# A nanobody on the acidic face of a threonine/serine exporter family protein

The binder covers a patch of the target built mainly from two helical stretches and the loops near them. The target is a threonine/serine exporter family protein from *Enterocloster aldenensis*, and the sequence used may be only one domain of it. The binder is a nanobody. Residues are counted sequentially along each chain, not by an antibody numbering scheme.

Target sequence: MEVSRYLDLFVDIGQAMLEAGAGIHRVEDTIYRLCGAYGLGRADIFAIRSLILVTIREDTGKSYTDSRRIYGIGTNMARLEELNALSRYICRERPEAAEIDSEKGRMRGEEDEGKI

Starting nanobody: QVQLVESGGGLVQAGGSLRLSCAVSGRTADIFHIGWFRQAPGKEREFVATIGVFWGKTLYADSVKGRFTISRDTAKNMVFLQMNSLKIEDTALYYCAVAVKLSSSRRRDPDFYAYWGQGTQVTVSS

The predicted pose of the binder on its target:
Amino acid sequence: MEVSRYLDLFVDIGQAMLEAGAGIHRVEDTIYRLCGAYGLGRADIFAIRSLILVTIREDTGKSYTDSRRIYGIGTNMARLEELNALSRYICRERPEAAEIDSEKGRMRGEEDEGKI
Amino acid sequence: QVQLVESGGGLVQAGGSLRLSCAVSGRTADIFHIGWFRQAPGKEREFVATIGVFWGKTLYADSVKGRFTISRDTAKNMVFLQMNSLKIEDTALYYCAVAVKLSSSRRRDPDFYAYWGQGTQVTVSS
Repeated sequence: MEVSRYLDLFVDIGQAMLEAGAGIHRVEDTIYRLCGAYGLGRADIFAIRSLILVTIREDTGKSYTDSRRIYGIGTNMARLEELNALSRYICRERPEAAEIDSEKGRMRGEEDEGKI
Repeated sequence: QVQLVESGGGLVQAGGSLRLSCAVSGRTADIFHIGWFRQAPGKEREFVATIGVFWGKTLYADSVKGRFTISRDTAKNMVFLQMNSLKIEDTALYYCAVAVKLSSSRRRDPDFYAYWGQGTQVTVSS
């Protein structure tokens, strides 16, 4: 299992939720549940309005850390509803990282999408 | 539980432009991909474009790349297909459709999409 890839995708979800106006505890809980669904290891999650910090510690002692600076928070209830549905789907169905990444992709040159 | 209504079709000369709209209503929170497909007389339904709901990643059929642009207005639950440089072979009935599952490999597959609109006719004349 590629822990760092899943961690990146889950923090992306948490960042989007925070930017859309989710409460801090909701963001932390969502990331925690996502990490738990995939058995990524012991997750320590810290979020404030300007930062999300997550560390995963495996039983082997290896750790993974991802941090995300948050520059702006709005209010977008429709997007929050969509992100909550996405997180529930991921926890239930546990799709492979490639399926989750199908929405994001690193090569964005063929599209210029409007913001949510 | 999801309703889709296409509009914006019509008759246009080759080289012209047209913008299709798809109004999405009902239980929209469970939608993960929204796409456009088309069907010419005597042919199978073919993929045109798709957009991801969450981060907006787009995918296009090779035949329309550079000419068509899919976009979404989340506030209005609208999806659009801007069609530029239209060709006679673009003549077809255009459908919007939504998928309620994630997939990287099946985004172009009509059978992956659960709900469909009635279609809007696009006719390109010389």

The patch mixes acid with grease. One helical stretch offers E81, E82, L86 and Y89; another offers E99, S102 and E103, which runs into a loop at K104 and G105. D12 and I13 lie at the edge. In the starting design, CDR1 placed F32 against L86 and Y89. In CDR2, F54 and W55 covered L86 and E103, while K57 lay along E103, K104 and G105. In CDR3, L102 sat on Y89, S103 and S104 hydrogen-bonded to E99, and R107 reached the backbone of S102. The framework residue R72 formed a salt bridge with E82.

All of this is computed: the structures are models, and every effect on binding is a calculation about the interface, not a laboratory result. Each variant was built on the best design so far, and its substitutions were kept only if it was predicted to be better.

## 1. S103A

With S103A in place, predicted binding fell a long way. S103, in CDR3, had hydrogen-bonded to the target's E99. The model could not place A103 reliably, so its new contacts are unknown. Alanine has no hydroxyl, and the likely cost was that polar link to an acidic residue. The best design so far kept S103.

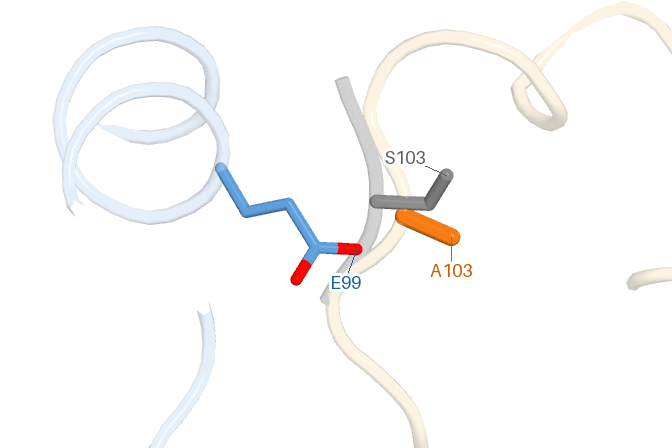
S103A beside target residue E99, with the old side chain in gray, the new one in orange and the target in blue. Here and below, any dashes link polar atoms that lie close in one sampled model; the discussion ignores those that don't recur across predictions.

## 2. G52P and L102I

Honestly, the G52P and L102I mutant looked like a large step backward in the predictions. G52, in CDR2, had only grazed E103. L102, in CDR3, did more: it packed against Y89, and its backbone hydrogen-bonded to the same residue. Neither replacement was placed with confidence. Isoleucine is as greasy as leucine but differently shaped, which may matter against Y89, and proline stiffens a backbone. The pair cannot be separated, and both substitutions were dropped.

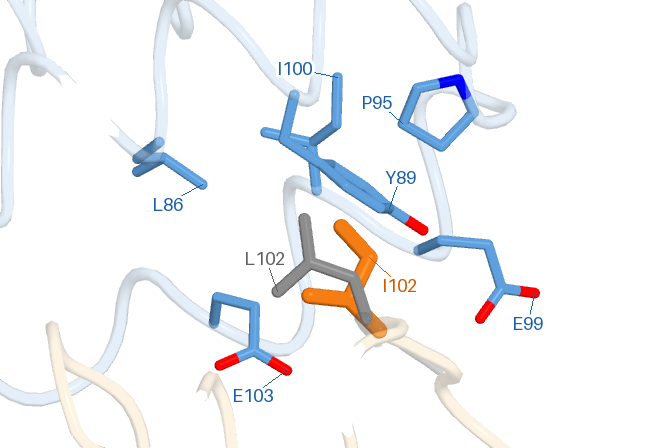
L102I near target residues L86, Y89, P95, E99, I100 and E103.

## 3. G56D and S104T

The binder bearing G56D and S104T underperformed the best design so far, by a plain margin in the predictions. G56, in CDR2, had lightly touched E103. S104, in CDR3, had hydrogen-bonded to E99 through both its side chain and its backbone. The model gave no dependable position for either new residue. An aspartate near E103 would set acid against acid, a plausible penalty, but threonine's share is unknown. G56 and S104 stayed.

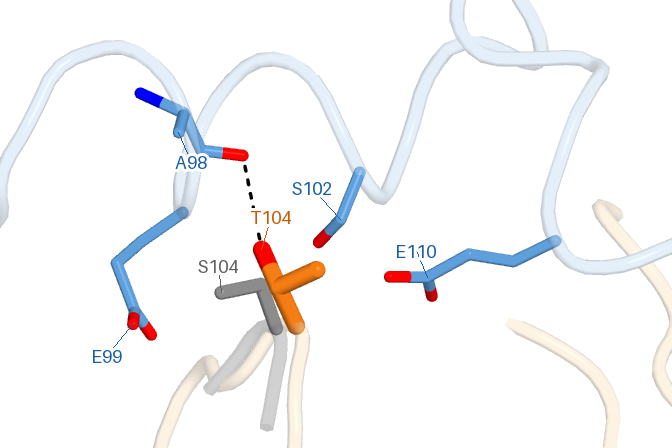
S104T near target residues A98, E99, S102 and E110.

## 4. K57L

With K57L in place, predicted binding fell plainly. K57, in CDR2, had packed against E103, K104 and G105, with a hydrogen bond between its backbone and that of E103. L57 kept the backbone bond and the packing on E103 and G105, and swapped K104 for G114. Elsewhere, H33 lost its hydrogen bond to E103. Leucine carries no positive charge to set against E103, which probably explains part of the drop. Lysine remained in the best design so far.

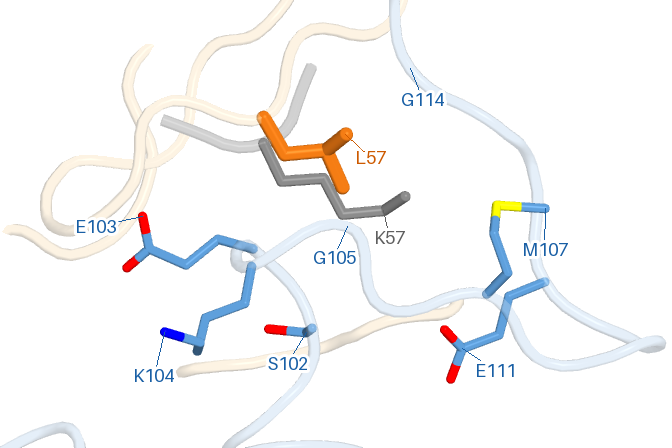
K57L among target residues S102, E103, K104, G105, M107, E111 and G114.

## 5. S103N

Honestly, the S103N mutant looked like a large step backward by prediction. This was the CDR3 serine again, with its hydrogen bond to E99. Asparagine can also hydrogen-bond, yet N103 had no reliable placement in the model. Polarity alone therefore seems not to be enough here; asparagine's greater bulk may be the difficulty. S103 was retained.

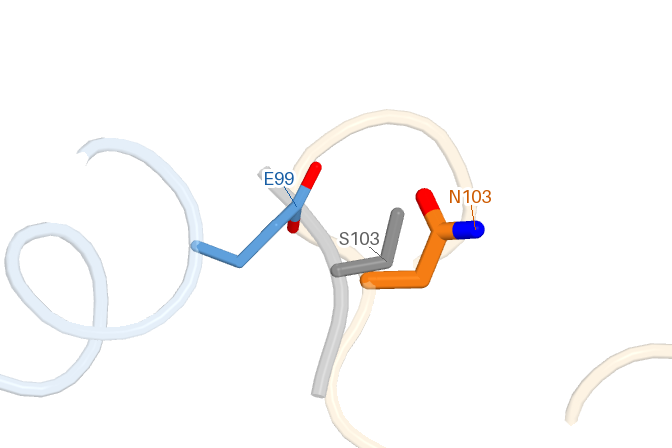
S103N beside target residue E99.

## 6. F54M and V100L

The binder bearing F54M and V100L outperformed the best design so far, by a plain margin in the predictions. F54, in CDR2, had packed on E82, L86 and E103, with its backbone hydrogen-bonded to R79. M54 kept all of that, added packing on L83, and gained a backbone hydrogen bond to E103. V100, in CDR3, had barely met Y89, and L100 did no more. H33 lost its hydrogen bond to E103, so the gain was not free. Methionine's long, flexible, nonpolar side chain plausibly suits the leucines, but no variant separated the two substitutions. Both M54 and L100 were carried forward into the new best design so far.

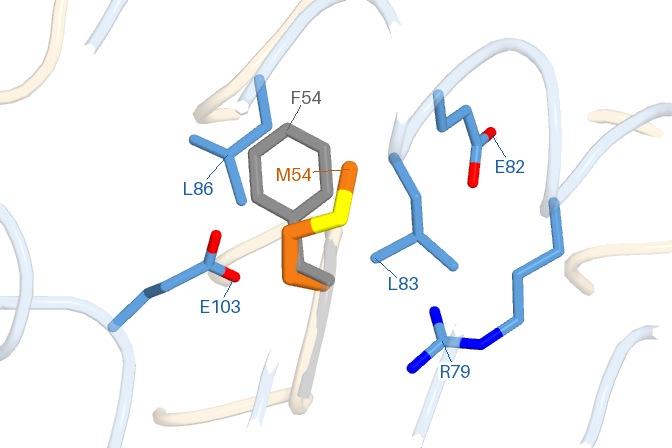
F54M among target residues R79, E82, L83, L86 and E103.

## 7. F32W

With F32W in place, predicted binding stayed about level. F32, in CDR1, had packed on L86 and Y89. W32 covered both and added A85, but the modelled pose shifted. G56 gained a backbone hydrogen bond to E103 and S104 touched S102, while A29 lost its packing on E81. Tryptophan is also a large aromatic, which may be why this greasy spot tolerated it. Without a gain, the best design so far kept F32.

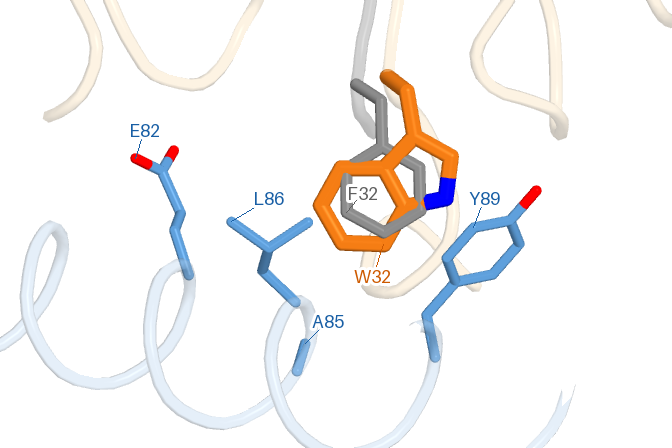
F32W near target residues E82, A85, L86 and Y89.

## 8. H33Y

Honestly, the H33Y mutant looked like a large improvement in the predictions. H33, in CDR1, had been left only grazing S102 and E103. Y33 hydrogen-bonded to S102 and packed on E103. Nearby, the backbone of G56 gained a hydrogen bond to E103, and S104 packed on A98 and E99. Tyrosine joins a broad aromatic ring to a hydroxyl, a plausible match for a surface offering both polar and packing partners. As the only substitution in the variant, it can take the credit. Y33 joined M54 and L100 in the new best design so far.

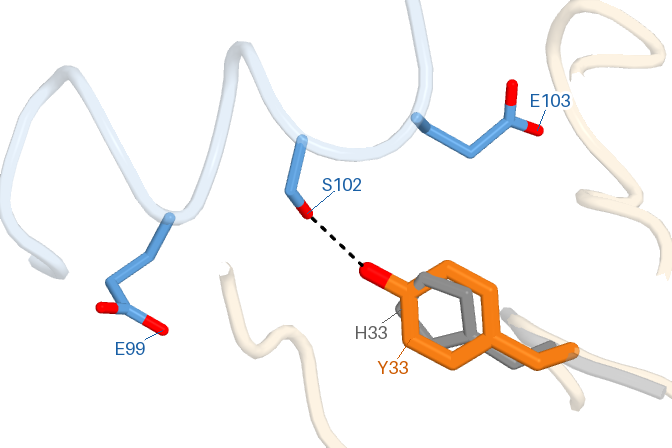
H33Y near target residues E99, S102 and E103.

## 9. T58H

The binder bearing T58H underperformed the best design so far, by a plain margin in the predictions. T58, at the end of CDR2, had made only a marginal contact with E113. H58 made no lasting contact with the target at all. Losing so slight a touch hardly accounts for the result, and the contacts offer no fuller explanation. T58 was kept.

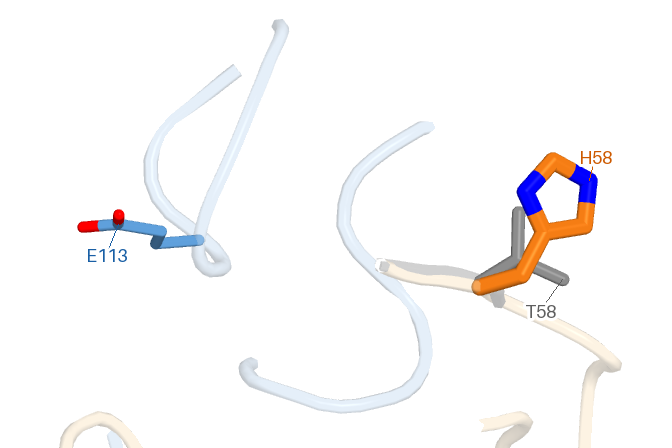
T58H near target residue E113.

## 10. G52R and L102Y

With G52R and L102Y in place, predicted binding fell a long way. G52 still only brushed E103. L102 now packed on Y89, E99 and I100, with its backbone hydrogen-bonded to Y89. Both new side chains were left without a trustworthy position. On charge alone, arginine near E103 might have looked promising. Tyrosine, though, is bulkier and more polar than leucine, and may have fitted poorly in L102's place. The blame cannot be divided, and neither substitution was kept.

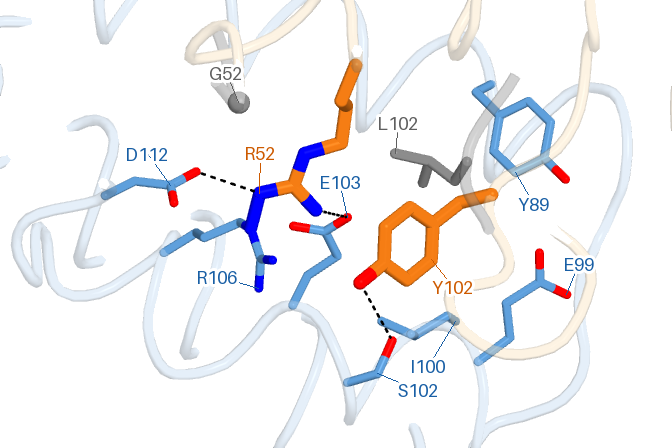
L102Y and G52R among target residues Y89, E99, I100, S102, E103, R106 and D112.

## 11. Y33T and G52T

Honestly, the Y33T and G52T mutant looked like a large step backward by prediction. T33 gave up the hydrogen bond to S102 and was left skimming E103. T52, by contrast, gained contact: its side chain hydrogen-bonded to the backbone of E103 and packed there. F32 also reached A85, and L102 reached L86 and E103. Against this, V53, W55 and G56 all lost their backbone hydrogen bonds to E103. Threonine has a hydroxyl but no aromatic ring, a likely handicap at position 33, although G52T may share the cost. Y33 and G52 stayed.

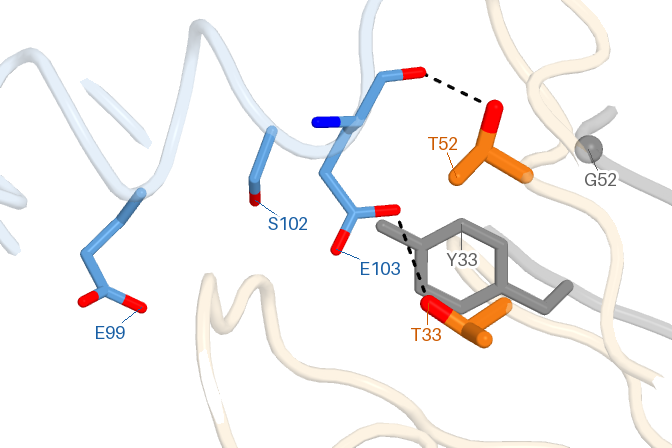
Y33T and G52T near target residues E99, S102 and E103.

## 12. V53I

The binder bearing V53I underperformed the best design so far, by a plain margin in the predictions. V53, in CDR2, packed on E82 and hydrogen-bonded to E103 through its backbone, and I53 did exactly the same. The only listed loss was elsewhere, where L102 no longer packed on I100. Isoleucine is slightly larger, so crowding is possible, but the contacts do not establish it. V53 was retained.

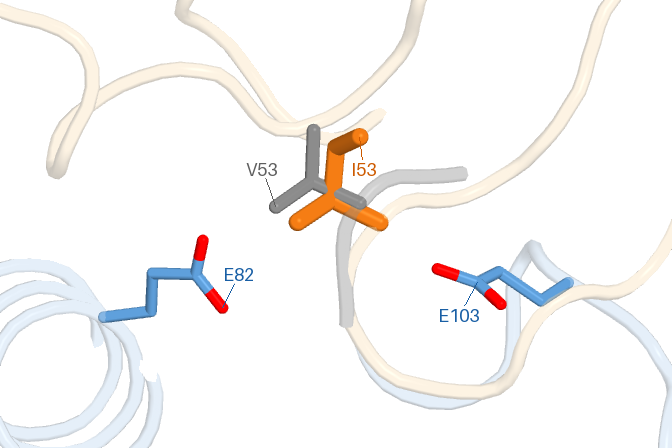
V53I near target residues E82 and E103.

## 13. K57P and S103Y

With K57P and S103Y in place, predicted binding fell a long way. K57 now packed on E103 and E111. S103 had also changed role, with its backbone hydrogen-bonded to S102. The model settled on no clear position for either replacement. Proline removes the lysine's positive charge beside two acids, and tyrosine is far bulkier than serine; either could have hurt. The test does not say which, and the best design so far was unchanged.

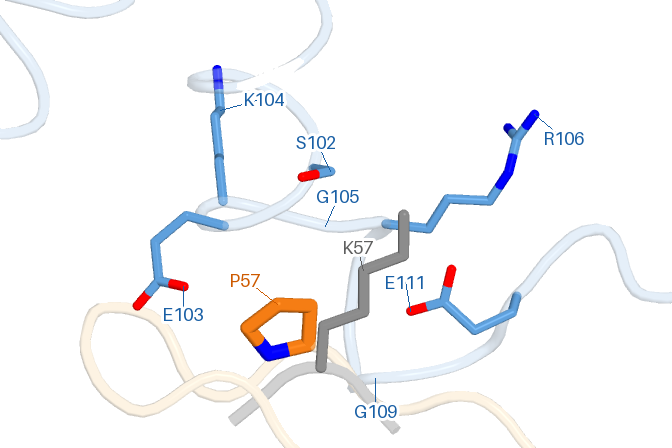
K57P among target residues S102, E103, K104, G105, R106, G109 and E111.

## 14. F32K and G52S

Honestly, the F32K and G52S mutant looked like a large step backward in the predictions. K32 still packed on L86 and Y89, as F32 had, while S52 found no stable partner on the target. V53, M54 and W55 lost their backbone hydrogen bonds to E103. A charged lysine is a poorer match than phenylalanine for a greasy leucine, which may have contributed, but G52S came with it. Both original residues stayed.

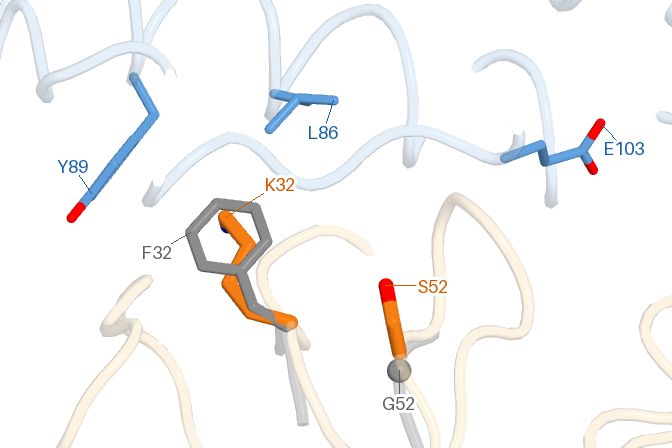
F32K and G52S near target residues L86, Y89 and E103.

## 15. R108F

The binder bearing R108F underperformed the best design so far, by a plain margin in the predictions. R108, in CDR3, had lightly touched E113 and I116. F108 kept no steady hold on either. Phenylalanine lacks the positive charge that arginine could offer E113, which is a reasonable explanation, though the original contact was slight. R108 was retained.

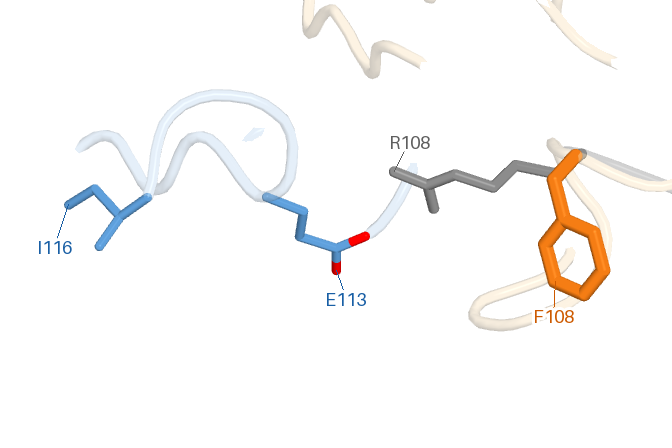
R108F near target residues E113 and I116.

## 16. K57D

With K57D in place, predicted binding fell plainly. K57 had packed on E103 and E111. D57 still packed on E103 but lost E111, and it brought a negative charge close to another. That repulsion probably accounts for much of the drop. The best design so far kept its lysine.

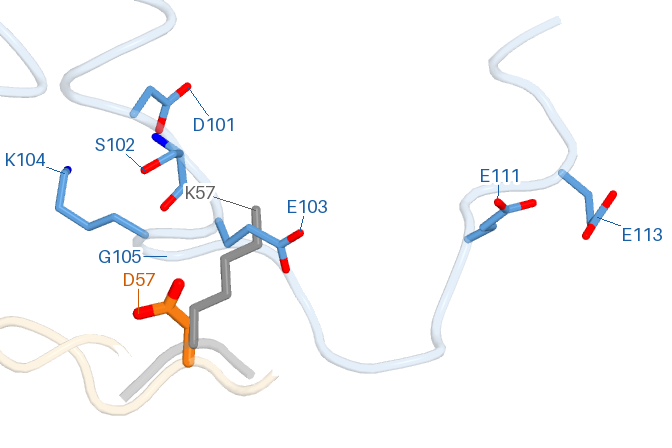
K57D among target residues D101, S102, E103, K104, G105, E111 and E113.

## 17. G52K and S103N

Honestly, the G52K and S103N mutant looked like a large step backward by prediction. G52 had only skirted E103, and S103 had hydrogen-bonded to S102 through its backbone. The modelled positions of K52 and N103 were both too uncertain to interpret. Lysine's charge could in principle suit E103, but any such benefit did not rescue the pair. S103N had also failed alone in an earlier background, so it may have contributed. Neither substitution was carried forward.

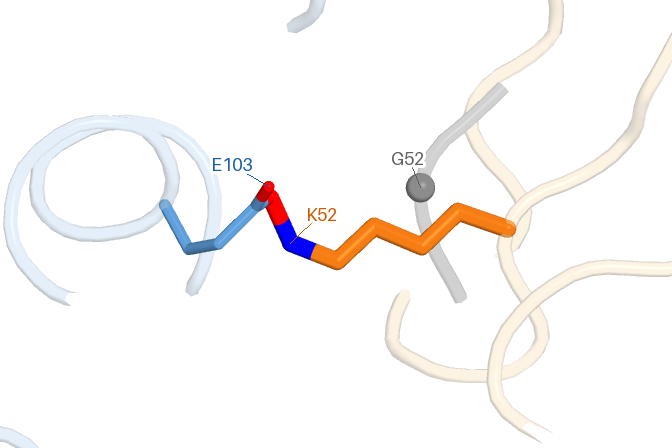
G52K near target residue E103.

## 18. G52N and T58N

The binder bearing G52N and T58N underperformed the best design so far, by a large margin in the predictions. G52 and T58 had made only faint contacts, with E103 and E113 respectively. Neither asparagine was placed dependably. Asparagine is much bulkier than glycine, so crowding at position 52 is possible, but the contacts do not explain the size of the fall. G52 and T58 remained.

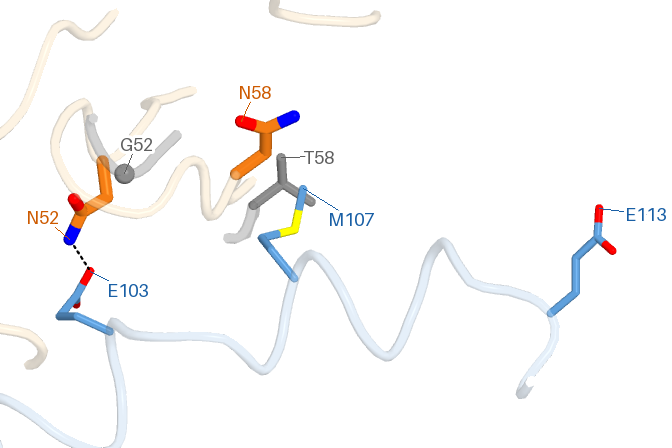
T58N and G52N near target residues E103, M107 and E113.

## The final design

The overall best was the H33Y variant, which also carried F54M and V100L. It was predicted to be far better than the starting design, with a confidently modelled interface.

Final nanobody: QVQLVESGGGLVQAGGSLRLSCAVSGRTADIFYIGWFRQAPGKEREFVATIGVMWGKTLYADSVKGRFTISRDTAKNMVFLQMNSLKIEDTALYYCAVALKLSSSRRRDPDFYAYWGQGTQVTVSS

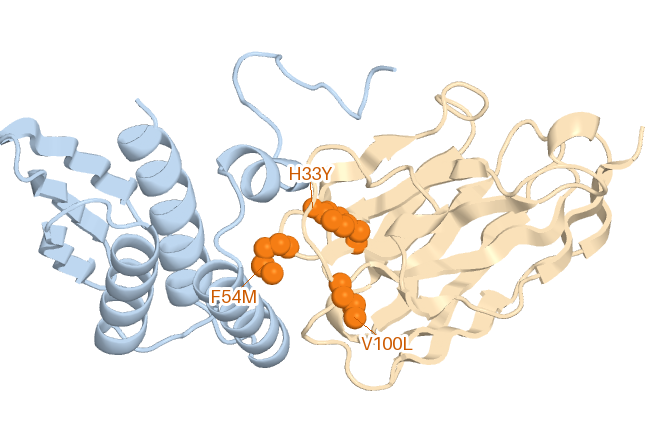
The whole final complex, with the target in pale blue, the binder in pale orange and the side chains that differ from the start as orange spheres.

## What this target wants from a binder

The predictions favor a binder that gathers around E103 while covering the nearby greasy surface. At position 33, they favor tyrosine, which combines an aromatic ring with a hydroxyl for S102 and E103. Position 32 needs a large aromatic against L86 and Y89: phenylalanine and tryptophan were about equal, while lysine appeared only in a losing pair. At position 54, methionine is a good candidate for the leucines and E82, though its benefit was never separated from V100L.

K57 is best left as a positively charged residue beside E103 and E111. Neutral leucine and acidic aspartate each lowered predicted binding alone. R108 near E113 also seems worth keeping. V53 should stay valine, even though the contacts explain little of isoleucine's cost.

In CDR3, leucine is the safest choice at 102, against Y89 and I100; isoleucine and tyrosine both came in losing pairs. S103 should stay a small serine, since alanine and asparagine each failed alone, albeit before its contacts changed. S104 holds E99, and its one replacement was tested only alongside G56D. W55, R72 and R107 also carry contacts, but were never varied.

The predictions advise against adding acid near E103, and against disturbing G52. Every substitution at G52 came in a losing pair, so that warning is consistent but not isolated. T58 is also better left alone, for reasons the contacts do not show.